# Changes to a minibinder against a CdiA tRNA nuclease domain

The target is the tRNA nuclease CdiA C-terminal domain-containing protein from Actinomycetes.

Target sequence: MIGEGFSASERAAAETLAGQGRNVVLRAADPAAGRTSDLLLDGIAYDVYSPTTGNVARIVSAIAAKGSQVRGGGVVLDLSKSPLTTADVGNLLARVRGVTDQISDIIILGG

Starting binder, 65 residues: SRRKEKRKKQIEKEFASFVNYNLKKSAGPGSASRATLDAIAKAHNVHMKRLERIEEEEEKEEEQQ

A model of the two together, with the target as the first chain:
């Protein structure tokens, strides 16, 4: 099944953000518009990314690639399944800013 | 050396605290807006220079042996 349901990562992110009091809507894929599923946070589109790797460079590259696709949108980065810790978050965010200016917001979950 | 590692751990803790503070004060918990990302990138530059200085100090101490 492709593009019709929501991933476990999207559901977990939505539950966490809603628990924080945010206005969260999981938006189903729209094949007629060519869109995959995503998350609306206060009306702004975010891609959910839940890496399992501890390789910061790979994570930074993946986030930068999303920025080129969603100009002005955001990324929800769920680090709960990554071996990265909160000590790594600053380095990760600095590197993202160093490689792209296309992402308006990054929301960090887990870590 | 053990002293060098202790200084590095403290510097890492300080940077992590700065990052957490900025993420906490942003529009939502854990959010890094454009302005927050800029602040973190600038602080990261300072952080890396602090670590570099520790390495340079140890190299100078070893050369003075």

Every structure and every statement about binding here comes from computation rather than experiment.

Mutant 1. With A32G, R34Q, L37W and H44R in the binder, the complex is likely much looser than with the current lead, which is the starting design. In the lead, binder A32 and R34 make main-chain hydrogen bonds with target I106 and S104, pairing a short stretch of binder with a target strand. On the binder's second helix, L37 lies against target L93, R97 and I106, while H44 hydrogen-bonds to target N91. The mutant has no reliable docked position, so its contacts cannot be read. Glycine could loosen the strand and tryptophan could crowd the site that leucine fills, but any of the changes may be responsible.

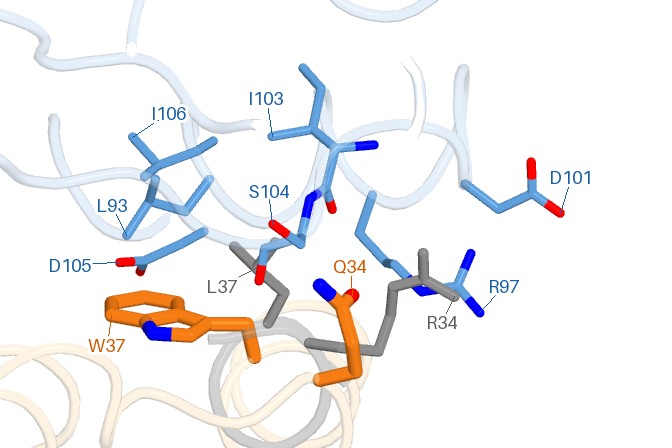
L37W and R34Q laid onto the earlier pose near target L93, R97, D101 and I106, with old side chains gray, new ones orange and target residues blue. The close-ups each come from a single predicted structure, whose polar contacts are dashed; the text counts only contacts that most of the models share.

Mutant 2. The A32V, S33D and I40E changes seem to hurt predicted binding badly, and the binder no longer docks convincingly. In the lead, the backbones of binder A32 and S33 hydrogen-bond to target D105, so an aspartate at 33 would bring like charges together. Binder I40 covers G90, L93 and A94 on a target helix, a nonpolar patch that offers a glutamate little in return for shedding its water. Both are plausible penalties, as is the extra bulk at 32.

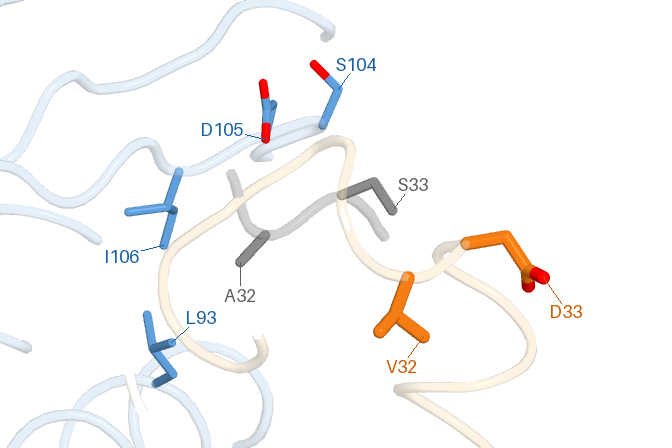
A32V and S33D laid onto the earlier pose, beside target L93, S104, D105 and I106.

Mutant 3. With L37M, the predicted interaction is essentially undisturbed. The methionine keeps leucine's contacts with target R97 and I106 but gives up target L93, which binder A32 now touches. Binder D38 and A41 also settle against target R97 and A94, respectively. A flexible hydrophobic side chain of similar size apparently redistributes the packing without improving it, and the lead keeps its leucine.

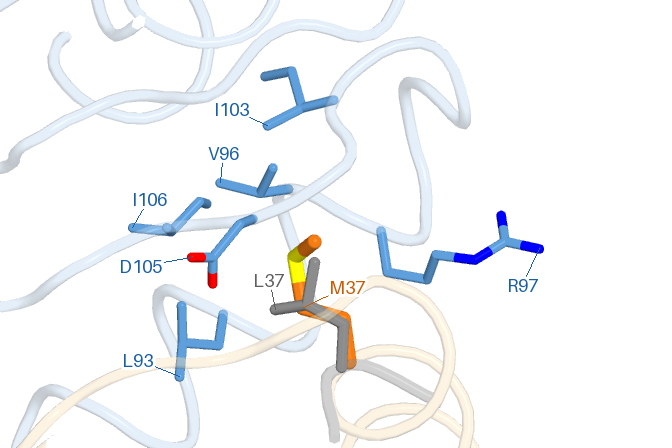
L37M among target L93, V96, R97, I103 and I106.

Mutant 4. Computed against the current lead, P29V, S31E and S33K come out strongly negative for binding. No trustworthy pose remains. In the lead, binder P29 rests on target Q20 in the loop before the strand, and binder S31 hydrogen-bonds to target D105. Glutamate at 31 would replace that hydroxyl donor with a repelling charge, and valine would relax the loop. Lysine at 33 might look complementary to target D105, but it does not rescue this combination.

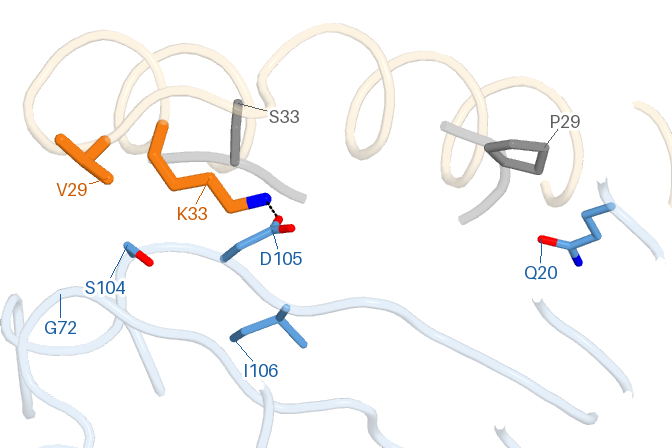
S33K and P29V with target Q20, S104, D105 and I106.

Mutant 5. Predicted affinity after F15Y, A32Y and I40V is sharply reduced, with no dependable placement of the binder. In the lead, F15 on the binder's first helix and I40 on its second both pack over target G90, whose lack of a side chain allows a close approach. The changes add a hydroxyl to one and shorten the other. My main suspicion falls on tyrosine at 32, a large ring where the paired strand carries only a methyl group, though this mutant does not isolate it.

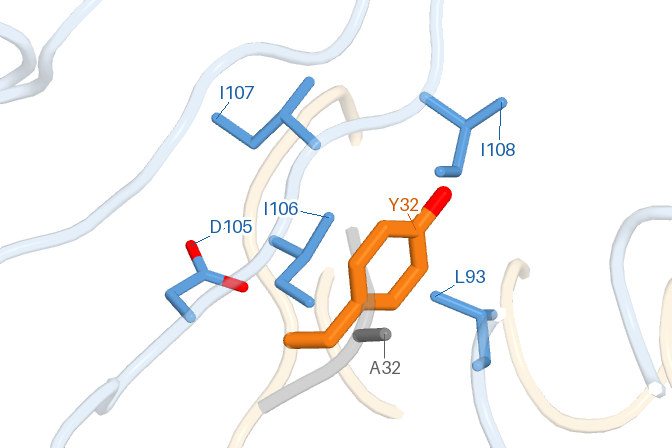
A32Y laid onto the earlier pose, near target L93 and D105 through I108.

Mutant 6. The A27P variant is judged inconsequential for predicted binding. Binder A27 sits in the loop before the strand with no lasting target contact, and the proline only grazes target R22. The loop evidently accepts a more restricted backbone here but gains little from it, so the change is not kept.

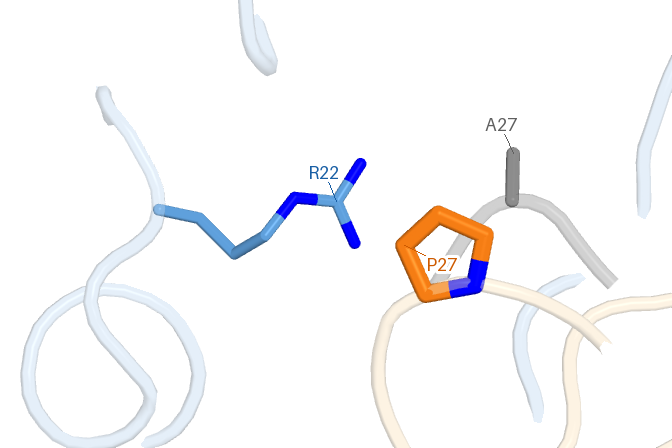
A27P beside target R22.

Mutant 7. The complex bearing A32G, D38G and I40T is likely far looser than the current lead's, and its pose is unresolved. Glycine at 38 removes the binder's salt bridge to target R97, while threonine at 40 puts a smaller, polar group over target G90, L93 and A94. The new glycines could also destabilize the binder's strand and second helix. Their separate costs are unknown.

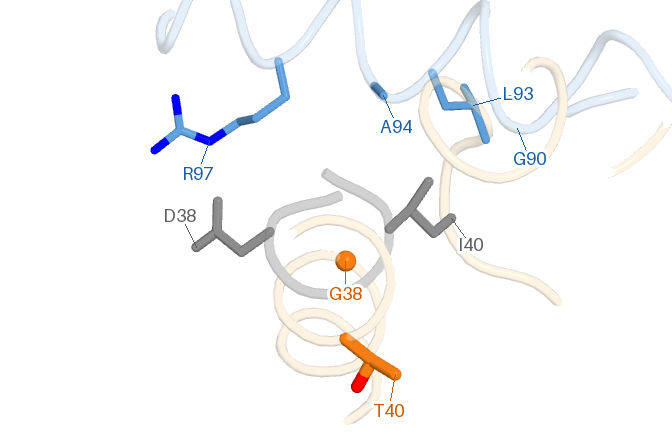
I40T and D38G laid onto the earlier pose, facing target G90, L93, A94 and R97.

Mutant 8. The G28F change seems to help predicted binding. The binder's loop glycine only brushes target R22, whereas the phenylalanine packs against it. An aromatic ring suits arginine, since it can lie along the aliphatic stem or interact with the charged guanidinium group. Binder D38 also adds packing to its salt bridge with target R97. This is a single change, so the gain belongs to it, and the mutant becomes the current lead.

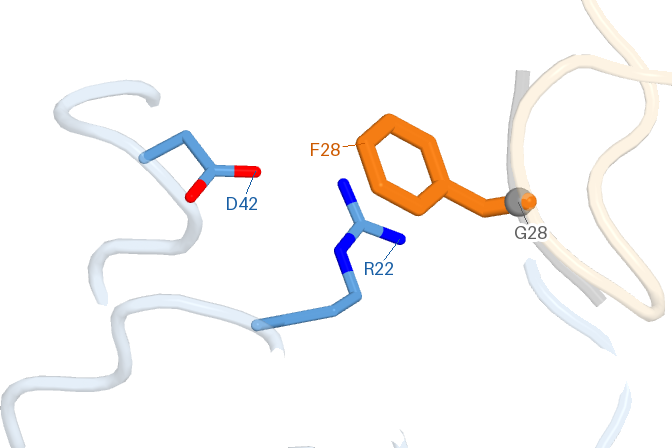
G28F with target R22 and D42.

Mutant 9. Due to H44N, K49A and K60G, the modelled interaction is undermined. Binder N44 still touches target A94 but lacks histidine's hydrogen bond and packing with target N91. Binder R34 also stops packing on target D101, although it moves away from the like charge of target R97. Positions 49 and 60 of the binder have no steady target contact before or after. The lost contacts may explain the decline, but an indirect effect of removing the lysines is also possible.

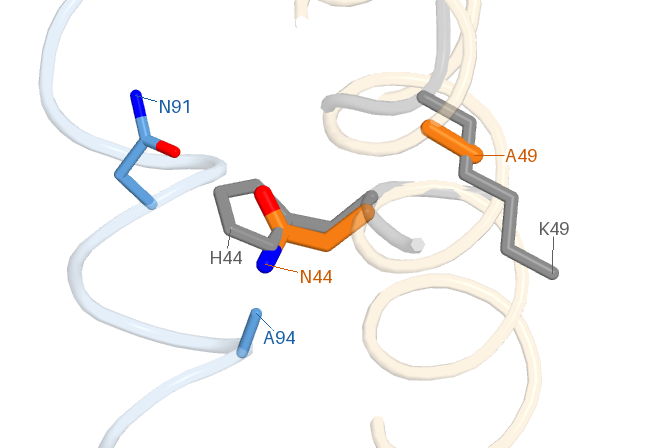
H44N and K49A, with target N91 and A94 drawn.

Mutant 10. Computed against the current lead, which now carries F28, L37M is flat for binding. This time methionine retains leucine's full set of partners, target L93, R97 and I106. Binder A41 picks up target A94, while binder R34 and H44 lose packing on target D101 and N91, respectively. Leucine and methionine again look interchangeable, and the lead is unchanged.

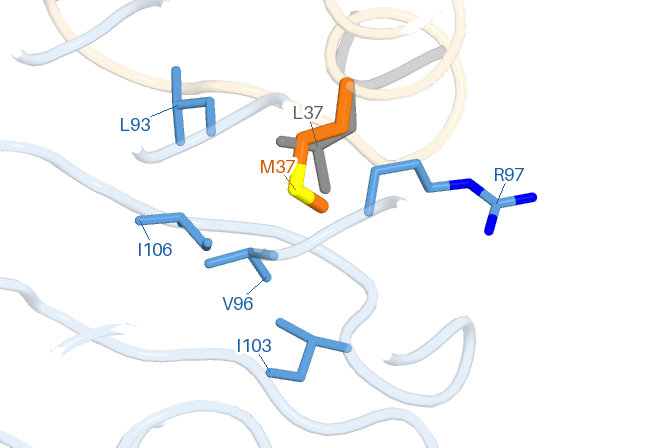
L37M with target L93, V96, R97, I103 and I106.

Mutant 11. Expected affinity after G30M, R34Q and L37R falls steeply, and no credible complex emerges. Binder G30 makes a main-chain hydrogen bond with target I108, possibly in a geometry easiest for glycine. Arginine at 37 would push a positive charge into a largely hydrophobic site beside target R97. Glutamine at 34 would relieve the binder's like-charge approach to that same arginine, but may be too short to preserve the hydrogen bond to the backbone of target D101.

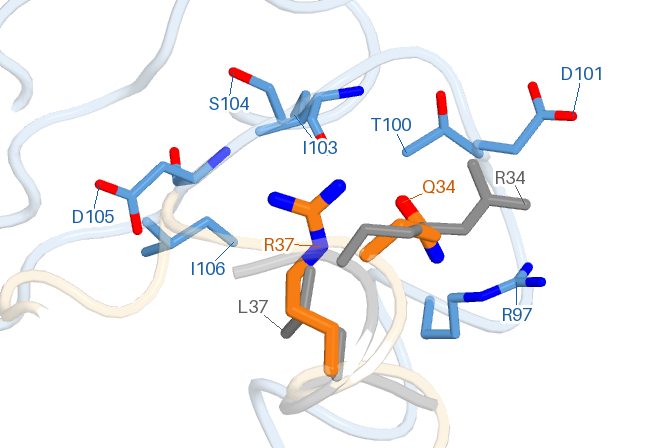
L37R and R34Q laid onto the earlier pose, near target R97, D101, S104 and I106.

Mutant 12. The variant with N20S, L37M, H44N and Q64D is predicted to be beneficial. Binder S20 lightly touches target T86, and the first helix engages more broadly, with binder F15 against target A87 and binder A16 and V19 against target T86. Binder M37 keeps leucine's partners, N44 hydrogen-bonds to target N91 in this model, and D64 makes no steady contact. Binder I40 and A41 give up target A94 and R97, respectively. The smaller serine may let the first helix approach more closely, but that is inference. All these changes enter the current lead, including H44N, which was part of a losing combination in mutant 9.

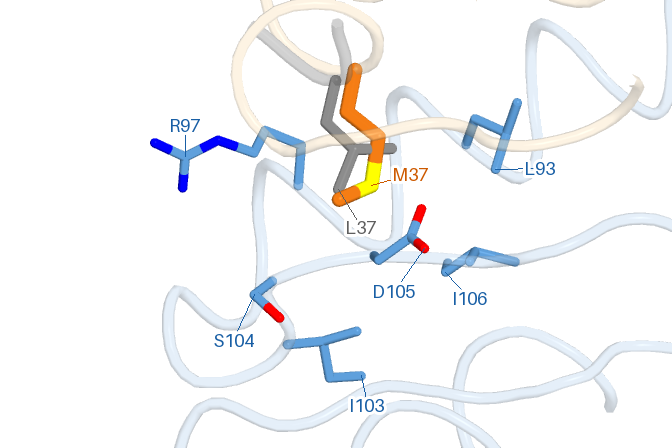
L37M surrounded by target L93, R97, I103 and I106.

Mutant 13. With I11A, K25H and E59G, the complex is likely tighter than with the current lead. Binder positions 11 and 25 lie in the first helix and 59 in the tail, and none holds a steady target contact with either side chain. The contacts do not explain this gain. The changes are carried forward together.

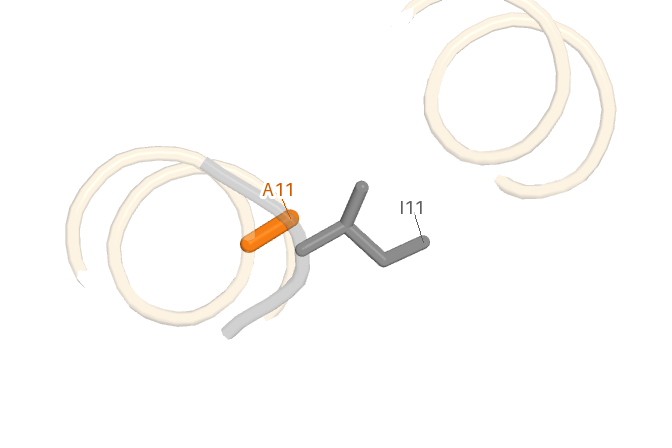
I11A, with no target residue close enough to draw.

Mutant 14. The S20N, F28G, N44H and K60E changes seem to damage predicted binding severely. Apart from K60E, which makes no steady contact, they restore starting residues. Glycine at 28 gives up the ring's packing on target R22. With asparagine back at 20, the first helix loses the contacts of binder E12 and F15 with target A87 and of binder A16 with target T86. Binder H44 makes a hydrogen bond to target N91 that N44 lacks in the present lead, and binder S33 and A41 regain target D105 and R97, but these do not compensate. The result fits a role for F28 and the first helix without separating them.

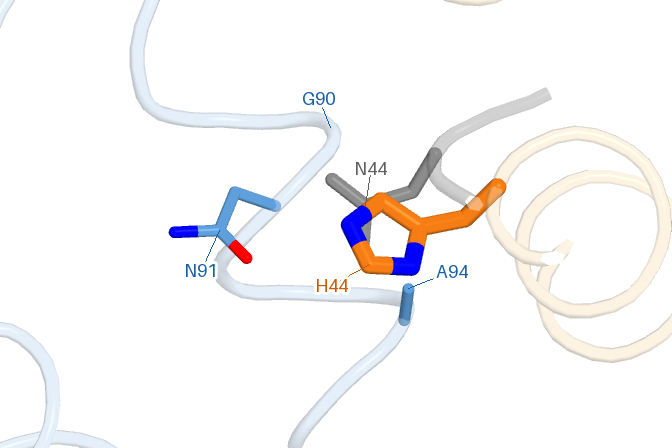
N44H near target G90, N91 and A94.

Mutant 15. Due to E12V, V19I and M37V, the predicted interaction is heavily undermined, leaving no well-defined pose. In the lead, binder E12 touches target A87, V19 fits against target T86 and G90, and M37 reaches target L93 and R97. Isoleucine may be too large for the close approach at 19, and the short, branched valine may underfill the site at 37. Valine is also a poorer helix former than the residues it replaces. Staying hydrophobic at 19 and 37 is not enough in this combination.

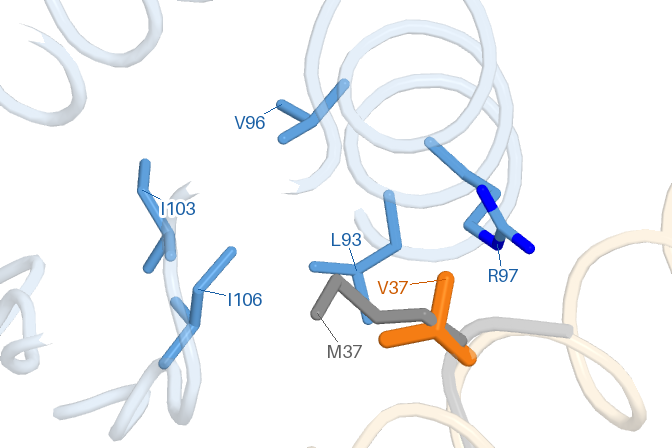
M37V with target L93, V96, R97, I103 and I106.

Mutant 16. Computed against the current lead, N22M, A27P and E63D are positive for binding. None of these binder positions has a steady target contact before or after, and the only new packing is between binder A16 and target A87. Methionine may support the first helix and proline may stiffen the following loop, although A27P alone made no difference in mutant 6. The contacts offer little further explanation. This mutant takes over as the current lead.

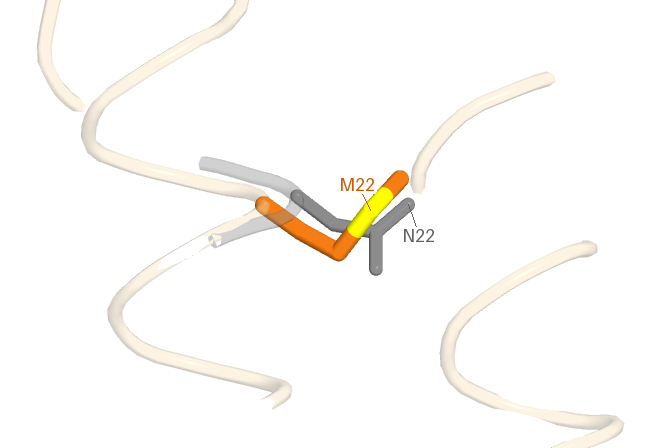
N22M, with no target residue near enough to be shown.

Mutant 17. Predicted affinity after E5R, N45A and K60G is reduced. These binder positions make no lasting target contact, yet binder F15 loses target A87 and binder A16 loses both target T86 and A87. The effect therefore looks indirect, perhaps a shift in how the first helix sits. K60G also appears in the weaker mutant 9, but is never tested alone.

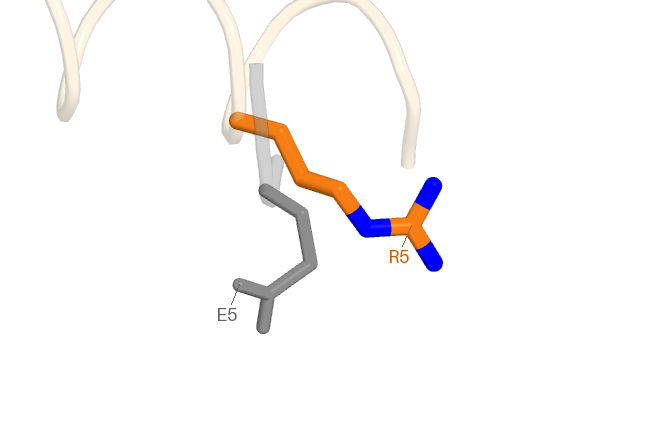
E5R, with no target residue within drawing distance.

Mutant 18. The L23R, S33E and R34Q variant is predicted to be highly detrimental, and its docking is uncertain. Binder L23 lies at the edge of a hydrophobic group formed by target V89, L93 and I108, an unpromising place for arginine. Glutamate at 33 would sit near the negative charge of target D105. Glutamine at 34 again replaces the binder arginine that hydrogen-bonds to the backbone of target D101 and here packs on target S104.

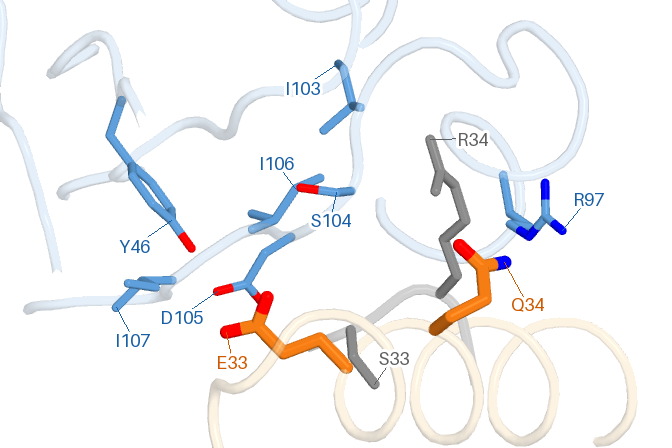
R34Q and S33E laid onto the earlier pose, near target R97, S104, D105 and I106.

Mutant 19. The complex bearing S20T, F28Q, R34Q and I40K is likely much looser than the current lead's, and no pose can be assigned with confidence. Threonine adds bulk near target T86, glutamine at 28 removes the ring on target R22, and lysine at 40 brings charge to the nonpolar surface of target G90 and L93. Every mutant containing R34Q fares very badly, but each includes other suspect changes, so its own cost remains unknown.

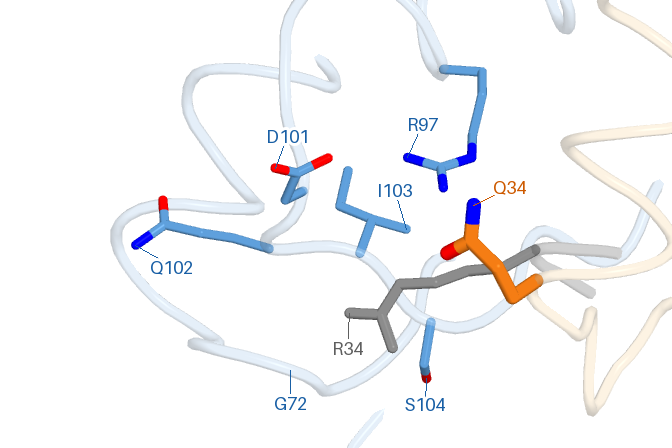
R34Q laid onto the earlier pose, beside target R97, D101, Q102, I103 and S104.

The best design overall is mutant 16, with a confidently modelled interface and predicted binding far better than at the start. It carries I11A, N20S, N22M, K25H, A27P, G28F, L37M, H44N, E59G, E63D and Q64D.

Final binder: SRRKEKRKKQAEKEFASFVSYMLKHSPFPGSASRATMDAIAKANNVHMKRLERIEEEEGKEEDDQ

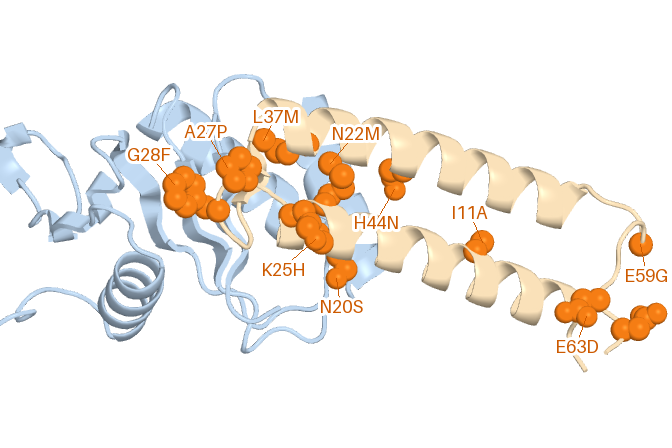
The whole final complex, with the target pale blue, the binder pale orange and the side chains that differ from the start as orange spheres.

For this target, the predictions favor a short binder strand paired with the target strand, supported by helices that cover the nearby nonpolar surface. Binder G30, A32 and R34 make main-chain hydrogen bonds with target I108, I106 and S104. The favored designs keep glycine at 30, a serine donor at 31 for target D105, alanine at 32, serine at 33 and arginine at 34 reaching the backbone of target D101. In the preceding loop, an aromatic ring at 28 against target R22 is the only predicted gain traced to a single change.

On the binder's second helix, the predictions favor leucine or methionine at 37 against target L93, R97 and I106, aspartate at 38 for target R97, and isoleucine at 40 over target G90 and L93. Binder A41 and N44 rest on target A94, though the choice between asparagine and histidine at 44 is unsettled. On the first helix, binder E12, F15, A16 and V19 cover target T86, A87 and G90, and the better designs have a small serine at 20.

The predictions argue against acidic side chains beside target D105, charge at binder 23, 37 or 40, bulk or glycine at 32, and much larger or smaller side chains at 37. These cautions all come from combined changes, so they are firmer as a pattern than for any one substitution.